The target was ferrous iron transport protein A from Micrococcales.

Target sequence: MTLHESPVGASFRVTAVRLSAPAALRLSEMGIRLGTLAYVSQRAAFGGRVVAVAGSRFALDGGTAGLIDVEALAGRP

Starting nanobody, numbered sequentially along its chain: QVQLQESGGGLVEAGGSLRLSCLGSGLTFRNYIMGWFRQAPGKEREFVASIDAFLGIMNYADSVKGRFTISRDNAKNTVYLQMSSLKPEDTAVYYCAGFSIREGQVWGQGTQVTVSS

Predicted starting complex, target first:
Amino acid sequence: MTLHESPVGASFRVTAVRLSAPAALRLSEMGIRLGTLAYVSQRAAFGGRVVAVAGSRFALDGGTAGLIDVEALAGRP
Amino acid sequence: QVQLQESGGGLVEAGGSLRLSCLGSGLTFRNYIMGWFRQAPGKEREFVASIDAFLGIMNYADSVKGRFTISRDNAKNTVYLQMSSLKPEDTAVYYCAGFSIREGQVWGQGTQVTVSS
Repeated sequence: MTLHESPVGASFRVTAVRLSAPAALRLSEMGIRLGTLAYVSQRAAFGGRVVAVAGSRFALDGGTAGLIDVEALAGRP
Repeated sequence: QVQLQESGGGLVEAGGSLRLSCLGSGLTFRNYIMGWFRQAPGKEREFVASIDAFLGIMNYADSVKGRFTISRDNAKNTVYLQMSSLKPEDTAVYYCAGFSIREGQVWGQGTQVTVSS
């Protein structure tokens, strides 16, 4: 599934980032890369999600969230 | 506080081009996801395009892919929508919108685009 389908409060692991190389690099610099553990902290505009990673929060729009593959985790971070 | 003001709308013949501008004001403007929606008479407001703040990732509705380009000029605190190959179906009021985690969603007042056949 993708981050776009992830509900608020869901914890997840990133399994793929299907963005262009420059965008994937910027996301990786923010701490979001293959294997990252994070959770959805709130909804954002444009069908997006706010993702919490290592104490930081990042707003991603719905199109971007749809290009990040995730696996849901049992329990919370 | 971010305030949004659209400009660049008008009347254009089918096949023509327009560039819409959205001027943002505020010290944190660069931290917003920015985008455009449109609303034709009698229809629901629909997503057109968006651009992430730090990532610069651009997303488009299928109906405008290949014809419209969103971009951002940080020096001018402005977001643009370059529209080309315009069709009468693109006729609508175009709204600029932004989102930040701290301030939520903000909207401009809209600018009319009319495409004649």

All structures and binding outcomes described here were predicted by computer rather than measured.

In round 1, Phe99Leu in the binder's CDR3 was predicted to weaken binding. Phe99 had rested against target strand residues Ala44, Ala45, Val50 and Ala59, whereas the leucine variant could not be placed reliably. This hydrophobic patch may need a broad, flat ring. The starting sequence remained the working design.

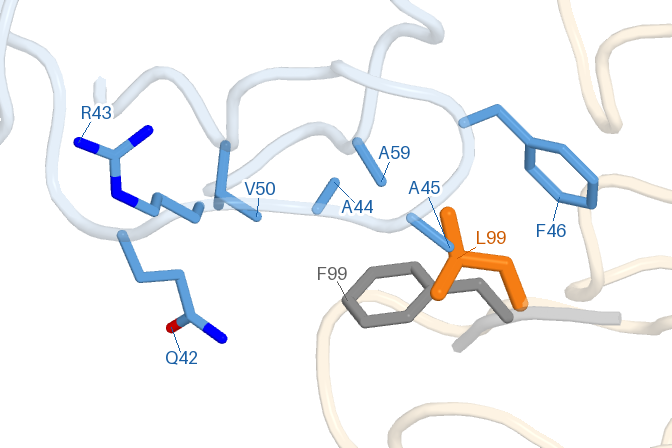
Phe99Leu overlaid on the earlier pose near target Ala44, Ala45, Val50 and Ala59, with the old side chain gray, the new one orange and target residues blue. Only one of the repeated predictions is pictured each time, with dashes for its possible hydrogen bonds; a bond that most other predictions lack is treated as absent in the text.

Round 2, Gly35Leu in CDR1, gave a predicted loss and was discarded. Gly35 had only grazed target Phe46, and leucine left the binding mode uncertain. Glycine probably left room for the target's ring.

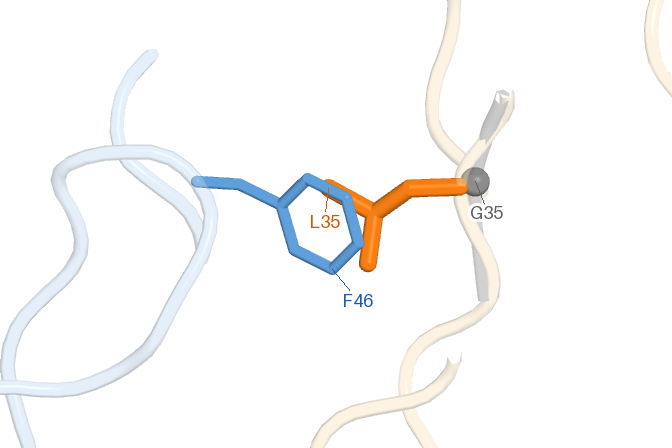
Gly35Leu overlaid on the earlier pose beside target Phe46.

Gly35Gln + Gly56Thr, in round 3, was predicted to destabilize the complex and was dropped. No dependable pose emerged. Gly56 in CDR2 had lacked a consistent target contact, so crowding of target Phe46 by Gln35 was plausible, although the mutations were not separated.

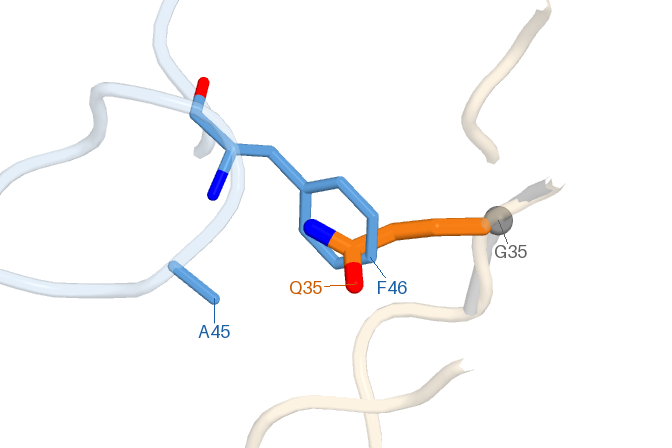
Gly35Gln overlaid on the earlier pose beside target Ala45 and Phe46.

Round 4 combined Asp52Glu + Phe99Ala, for a predicted loss, and neither was kept. Asp52 in CDR2 had hydrogen-bonded to target Thr64 while lying near the like-charged target Asp61. Glutamate retained that charge and alanine removed the CDR3 ring; either could explain the unresolved pose.

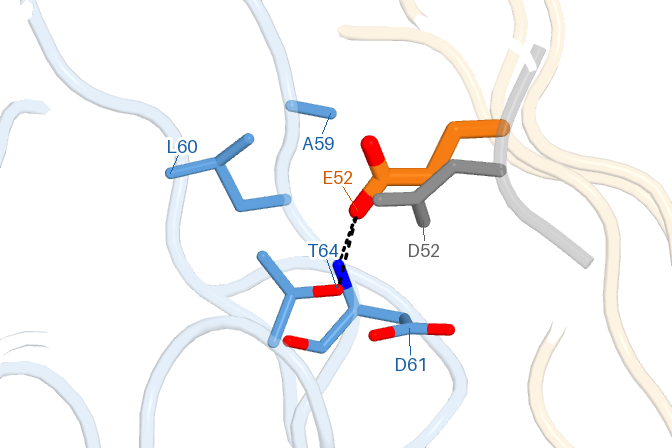
Asp52Glu near target Asp61 and Thr64.

In round 5, Asn59Val in CDR2 made the nanobody less likely to bind, by the model, and was rejected. Asn59 had hydrogen-bonded to target Asp61 and lain against target Gly63. Valine yielded no trustworthy pose, suggesting that a purely nonpolar group suited this spot poorly.

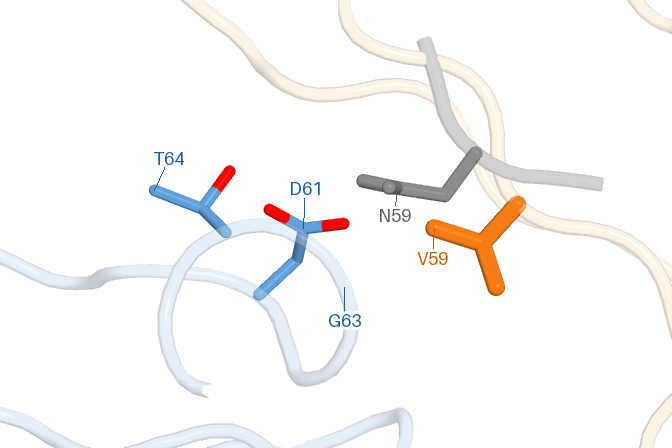
Asn59Val near target Asp61, Gly63 and Thr64.

Asp52Ser, in round 6, was predicted to strengthen binding and entered the working design. Serine gave up the hydrogen bond to target Thr64 and only brushed target Asp61. Relieving the repulsion between the carboxylates apparently outweighed the lost bond.

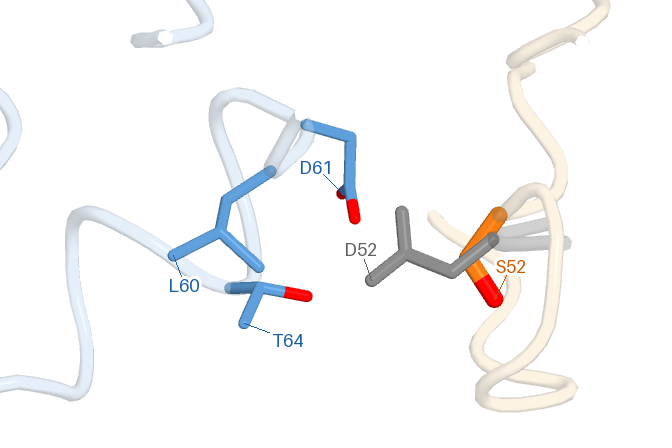
Asp52Ser near target Leu60, Asp61 and Thr64.

Round 7, Ser52Ala + Ile57Trp, brought a predicted loss and was set aside. Ile57 in CDR2 had contacted target Leu19 and Ala23, but the variant's placement was unreliable. Tryptophan may have been too bulky, or the serine hydroxyl near target Asp61 may have mattered.

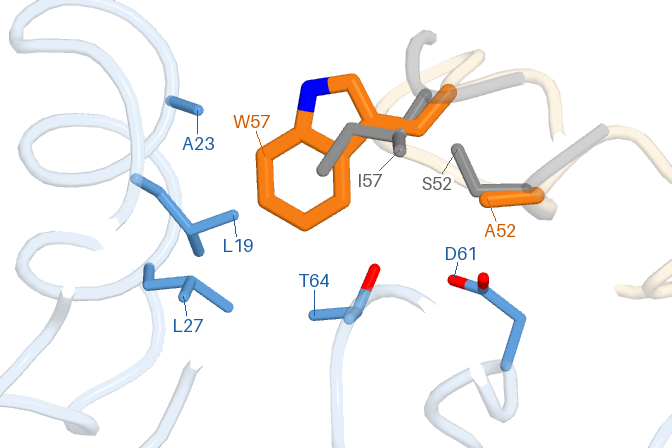
Ile57Trp + Ser52Ala near target Leu19, Ala23, Asp61 and Thr64.

In round 8, Met34Phe + Asn59Thr left predicted binding essentially unchanged and was not adopted. CDR1 residue 34 remained at the fringe of target Phe46, and binder Ile57 gained contact with target Thr64. Thr59 preserved the hydrogen bond to target Asp61 and the contact with target Gly63. Threonine resembles valine in shape, so its hydroxyl may explain the contrast with round 5.

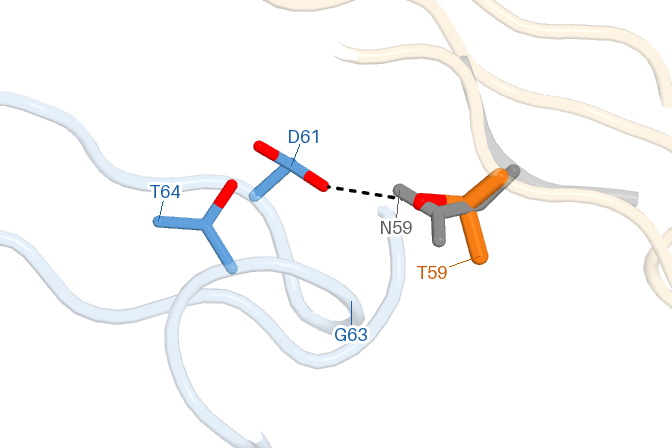
Asn59Thr near target Asp61, Gly63 and Thr64.

Round 9 retested Phe99Leu, now alongside Ser52, and produced a large predicted loss. The ring had covered target Arg43 as well as Ala44, Ala45, Val50 and Ala59, and leucine again gave no credible pose. Phe99 stayed, since hydrophobicity alone seemed insufficient here.

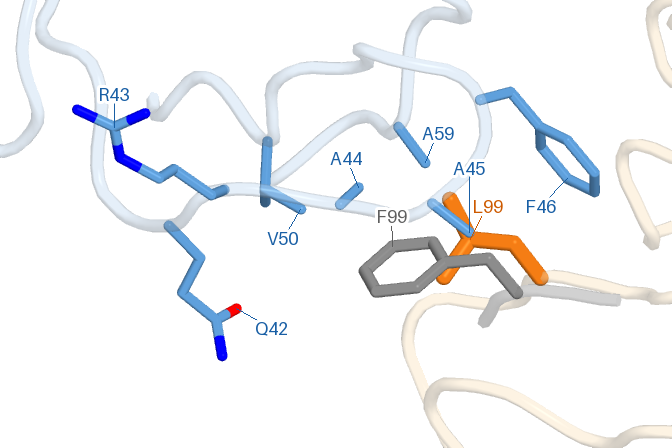
Phe99Leu near target Arg43, Ala44, Ala45, Val50 and Ala59.

Asn59Gln, in round 10, made little difference to predicted binding and was not retained. The longer amide still met target Gly63 but no longer hydrogen-bonded to target Asp61. That bond therefore appeared dispensable, at least while the side chain stayed polar.

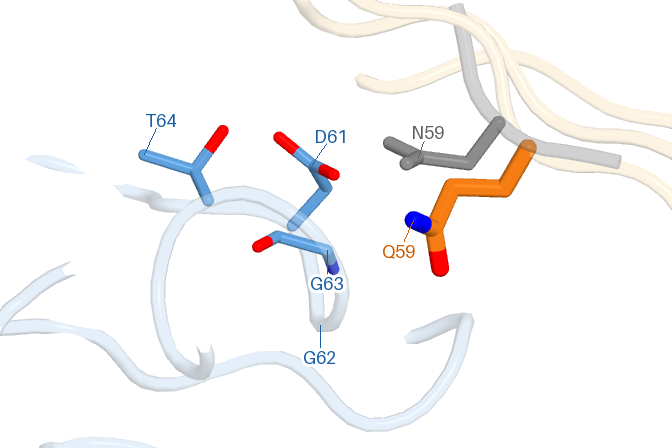
Asn59Gln near target Asp61 and Gly63.

In round 11, Ile57His was predicted to stabilize the complex and joined the working design. Histidine kept the contact with target Leu19 but not Ala23, and binder Asn59 lost its hydrogen bond to target Asp61. These contact changes did not explain the gain.

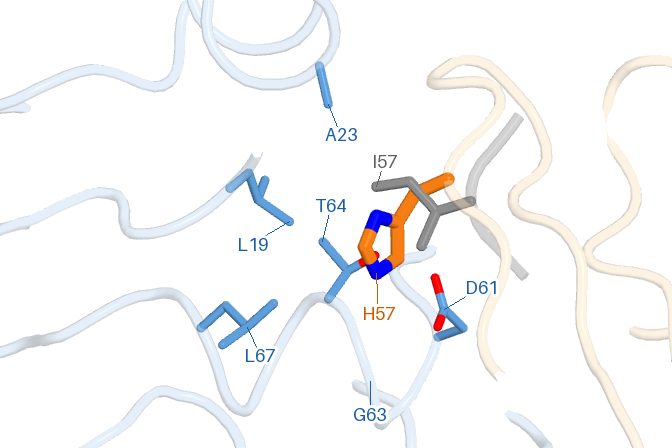
Ile57His near target Leu19, Ala23 and Thr64.

Round 12, Phe54Tyr + Phe99Tyr, gave a predicted gain, and both were carried forward. In CDR2, residue 54 lost a backbone hydrogen bond to target Arg26, stayed against target Met30 and reached target Phe58. Tyr99 still covered the hydrophobic strand patch while adding hydrogen bonds to target Gln42 and the backbone of target Arg43. A hydroxyl engaging the patch's polar rim was a plausible benefit, but neither tyrosine was tested alone.

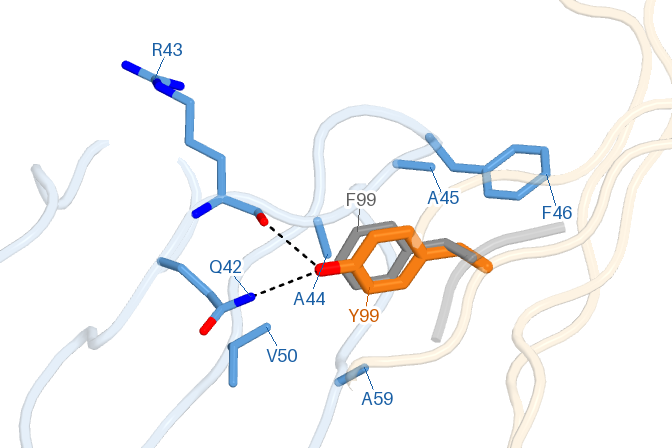
Phe99Tyr near target Gln42, Arg43, Ala44, Ala45, Val50 and Ala59.

With Ile51Ala + Asn59His in round 13, the nanobody was more likely to bind, by the model, and this variant became the working design. CDR2 residue 51 had no lasting target contact before or after, and His59 lay against target Gly63 as asparagine had. The contacts offered no explanation, and credit could not be divided.

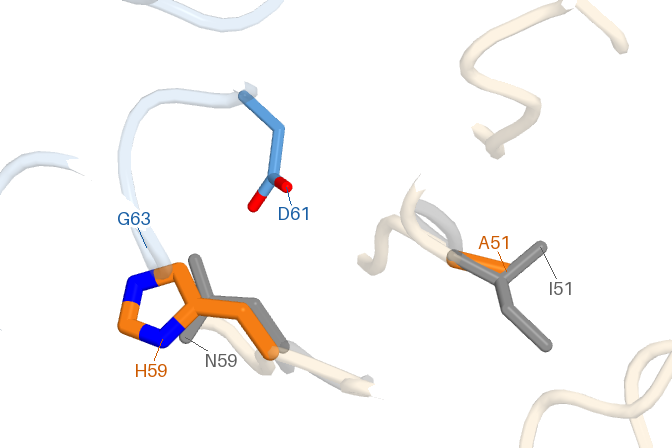
Asn59His + Ile51Ala, shown with target Asp61 and Gly63.

Gly98Asp in CDR3, tested in round 14, was predicted to weaken binding sharply and was rejected. Gly98 had made only glancing contact with target Phe46, and the variant had no well-defined pose. Aspartate may have forced charge and bulk against the ring, or restricted a backbone that needed glycine.

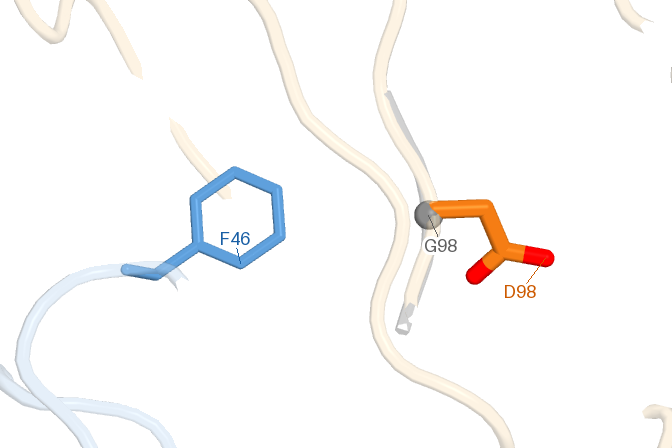
Gly98Asp overlaid on the earlier pose beside target Phe46.

Round 15, the reversion His57Ile, was a predicted loss, so histidine stayed. His57 had by then been touching target Leu19 and Thr64, and isoleucine exchanged Thr64 for Ala23. Binder His59 gained a hydrogen bond to the target's Thr64 backbone, while binder Ala97 lost contact with target Phe46. Together with round 11, this suggested that a compact polar ring better suited this partly polar surface.

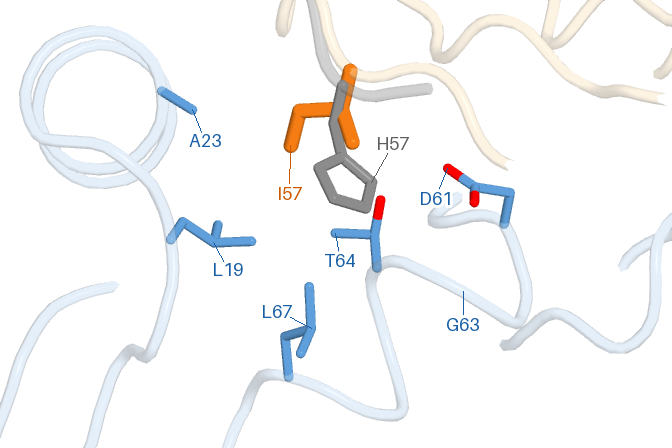
His57Ile near target Leu19, Ala23 and Thr64.

In round 16, Met34Tyr + His57Tyr was predicted to destabilize the complex markedly and was discarded. Residue 34 still only skimmed target Phe46, while Tyr57 met target Leu19 and Leu67 instead of Leu19 and Thr64. Binder Ser50 gained a hydrogen bond to target Asp61, but binder Ile101 lost contact with target Ala59. The larger ring at 57 may have shifted the nanobody, although Tyr34 could also have disturbed its fold.

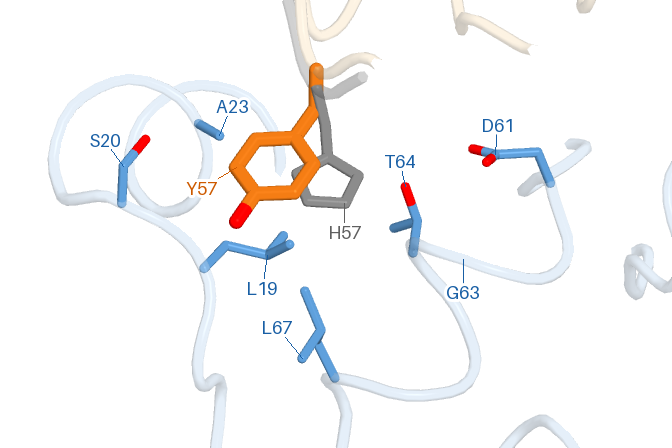
His57Tyr near target Leu19, Thr64 and Leu67.

Ser50Arg in CDR2, in round 17, caused a large predicted loss and was not kept. Arginine touched target Phe46, as serine had, and formed a salt bridge with target Asp61. Binder His57 also reached target Leu67, but binder framework residue Phe47 lost contact with target Phe46. The ion pair apparently could not compensate for crowding around that ring.

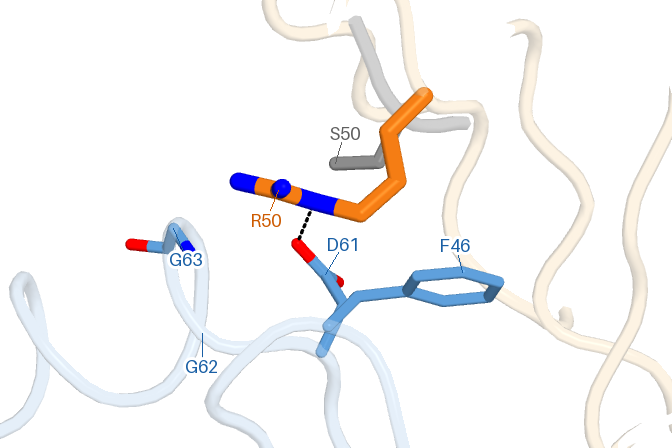
Ser50Arg near target Phe46 and Asp61.

Round 18, Ile101Val in CDR3, was roughly neutral for predicted binding, and isoleucine was retained. Both side chains contacted target Val50, Arg57, Phe58 and Ala59, suggesting that isoleucine's extra carbon added little on this strand surface.

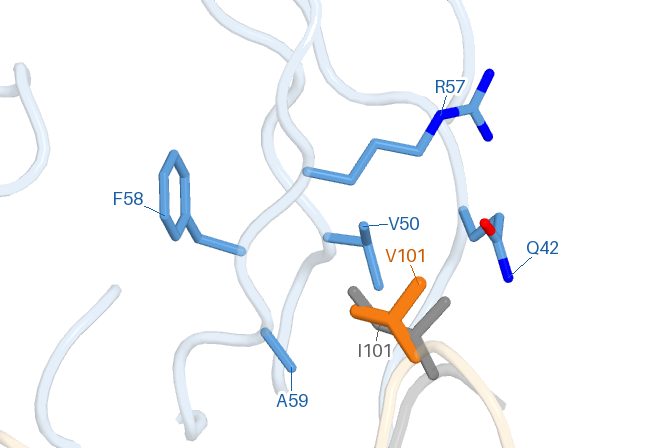
Ile101Val near target Val50, Arg57, Phe58 and Ala59.

In round 19, Ser50Ile + Tyr99Glu left the nanobody far less likely to bind, by the model, and was dropped. No reliable complex was obtained. Isoleucine added bulk beside target Phe46, and glutamate put a charge where the hydrogen-bonding tyrosine had covered the hydrophobic patch. Either could have been responsible.

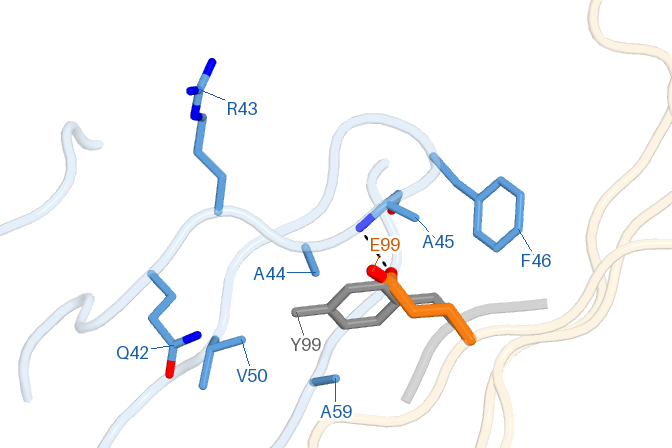
Tyr99Glu near target Gln42, Arg43, Val50 and Ala59.

The best design overall came from round 13 and carried Ile51Ala + Asp52Ser + Phe54Tyr + Ile57His + Asn59His + Phe99Tyr. It showed a large predicted gain over the start, with a confidently modelled interface.

Final sequence: QVQLQESGGGLVEAGGSLRLSCLGSGLTFRNYIMGWFRQAPGKEREFVASASAYLGHMHYADSVKGRFTISRDNAKNTVYLQMSSLKPEDTAVYYCAGYSIREGQVWGQGTQVTVSS

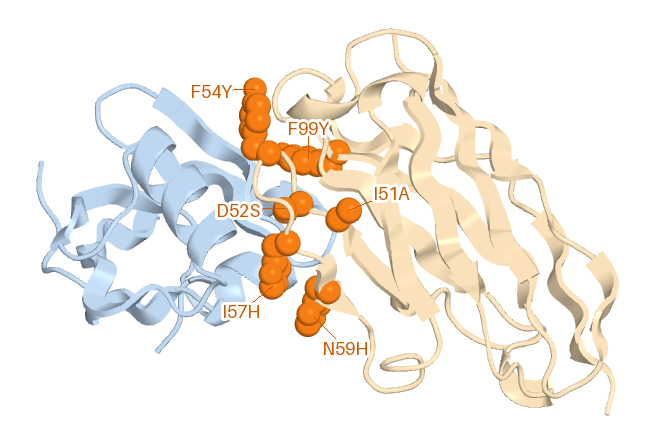
The whole final complex, with the target pale blue, the binder pale orange and side chains that differ from the start as orange spheres.

The predictions favored a binder that enclosed target Phe46 with Ile33, Phe37, Phe47, Ser50 and Ala97, while keeping residue 50 small and glycine at 35 and 98. Against the target's strands, they favored an aromatic ring at binder position 99, with tyrosine also able to bond to target Gln42 and Arg43, and a branched hydrophobic residue, isoleucine or valine, at 101.

In CDR2, Leu55 lay against the target helices at Arg26, Leu27 and Thr64. The model preferred neutral serine at 52 near target Asp61, histidine at 57 against target Leu19 and Thr64, and a polar residue at 59 over target Gly63. It disfavored a negative charge next to target Asp61, loss of the ring at 99 and, less certainly, larger rings at 57. Added bulk beside target Phe46 was also disfavored, even when it brought a salt bridge.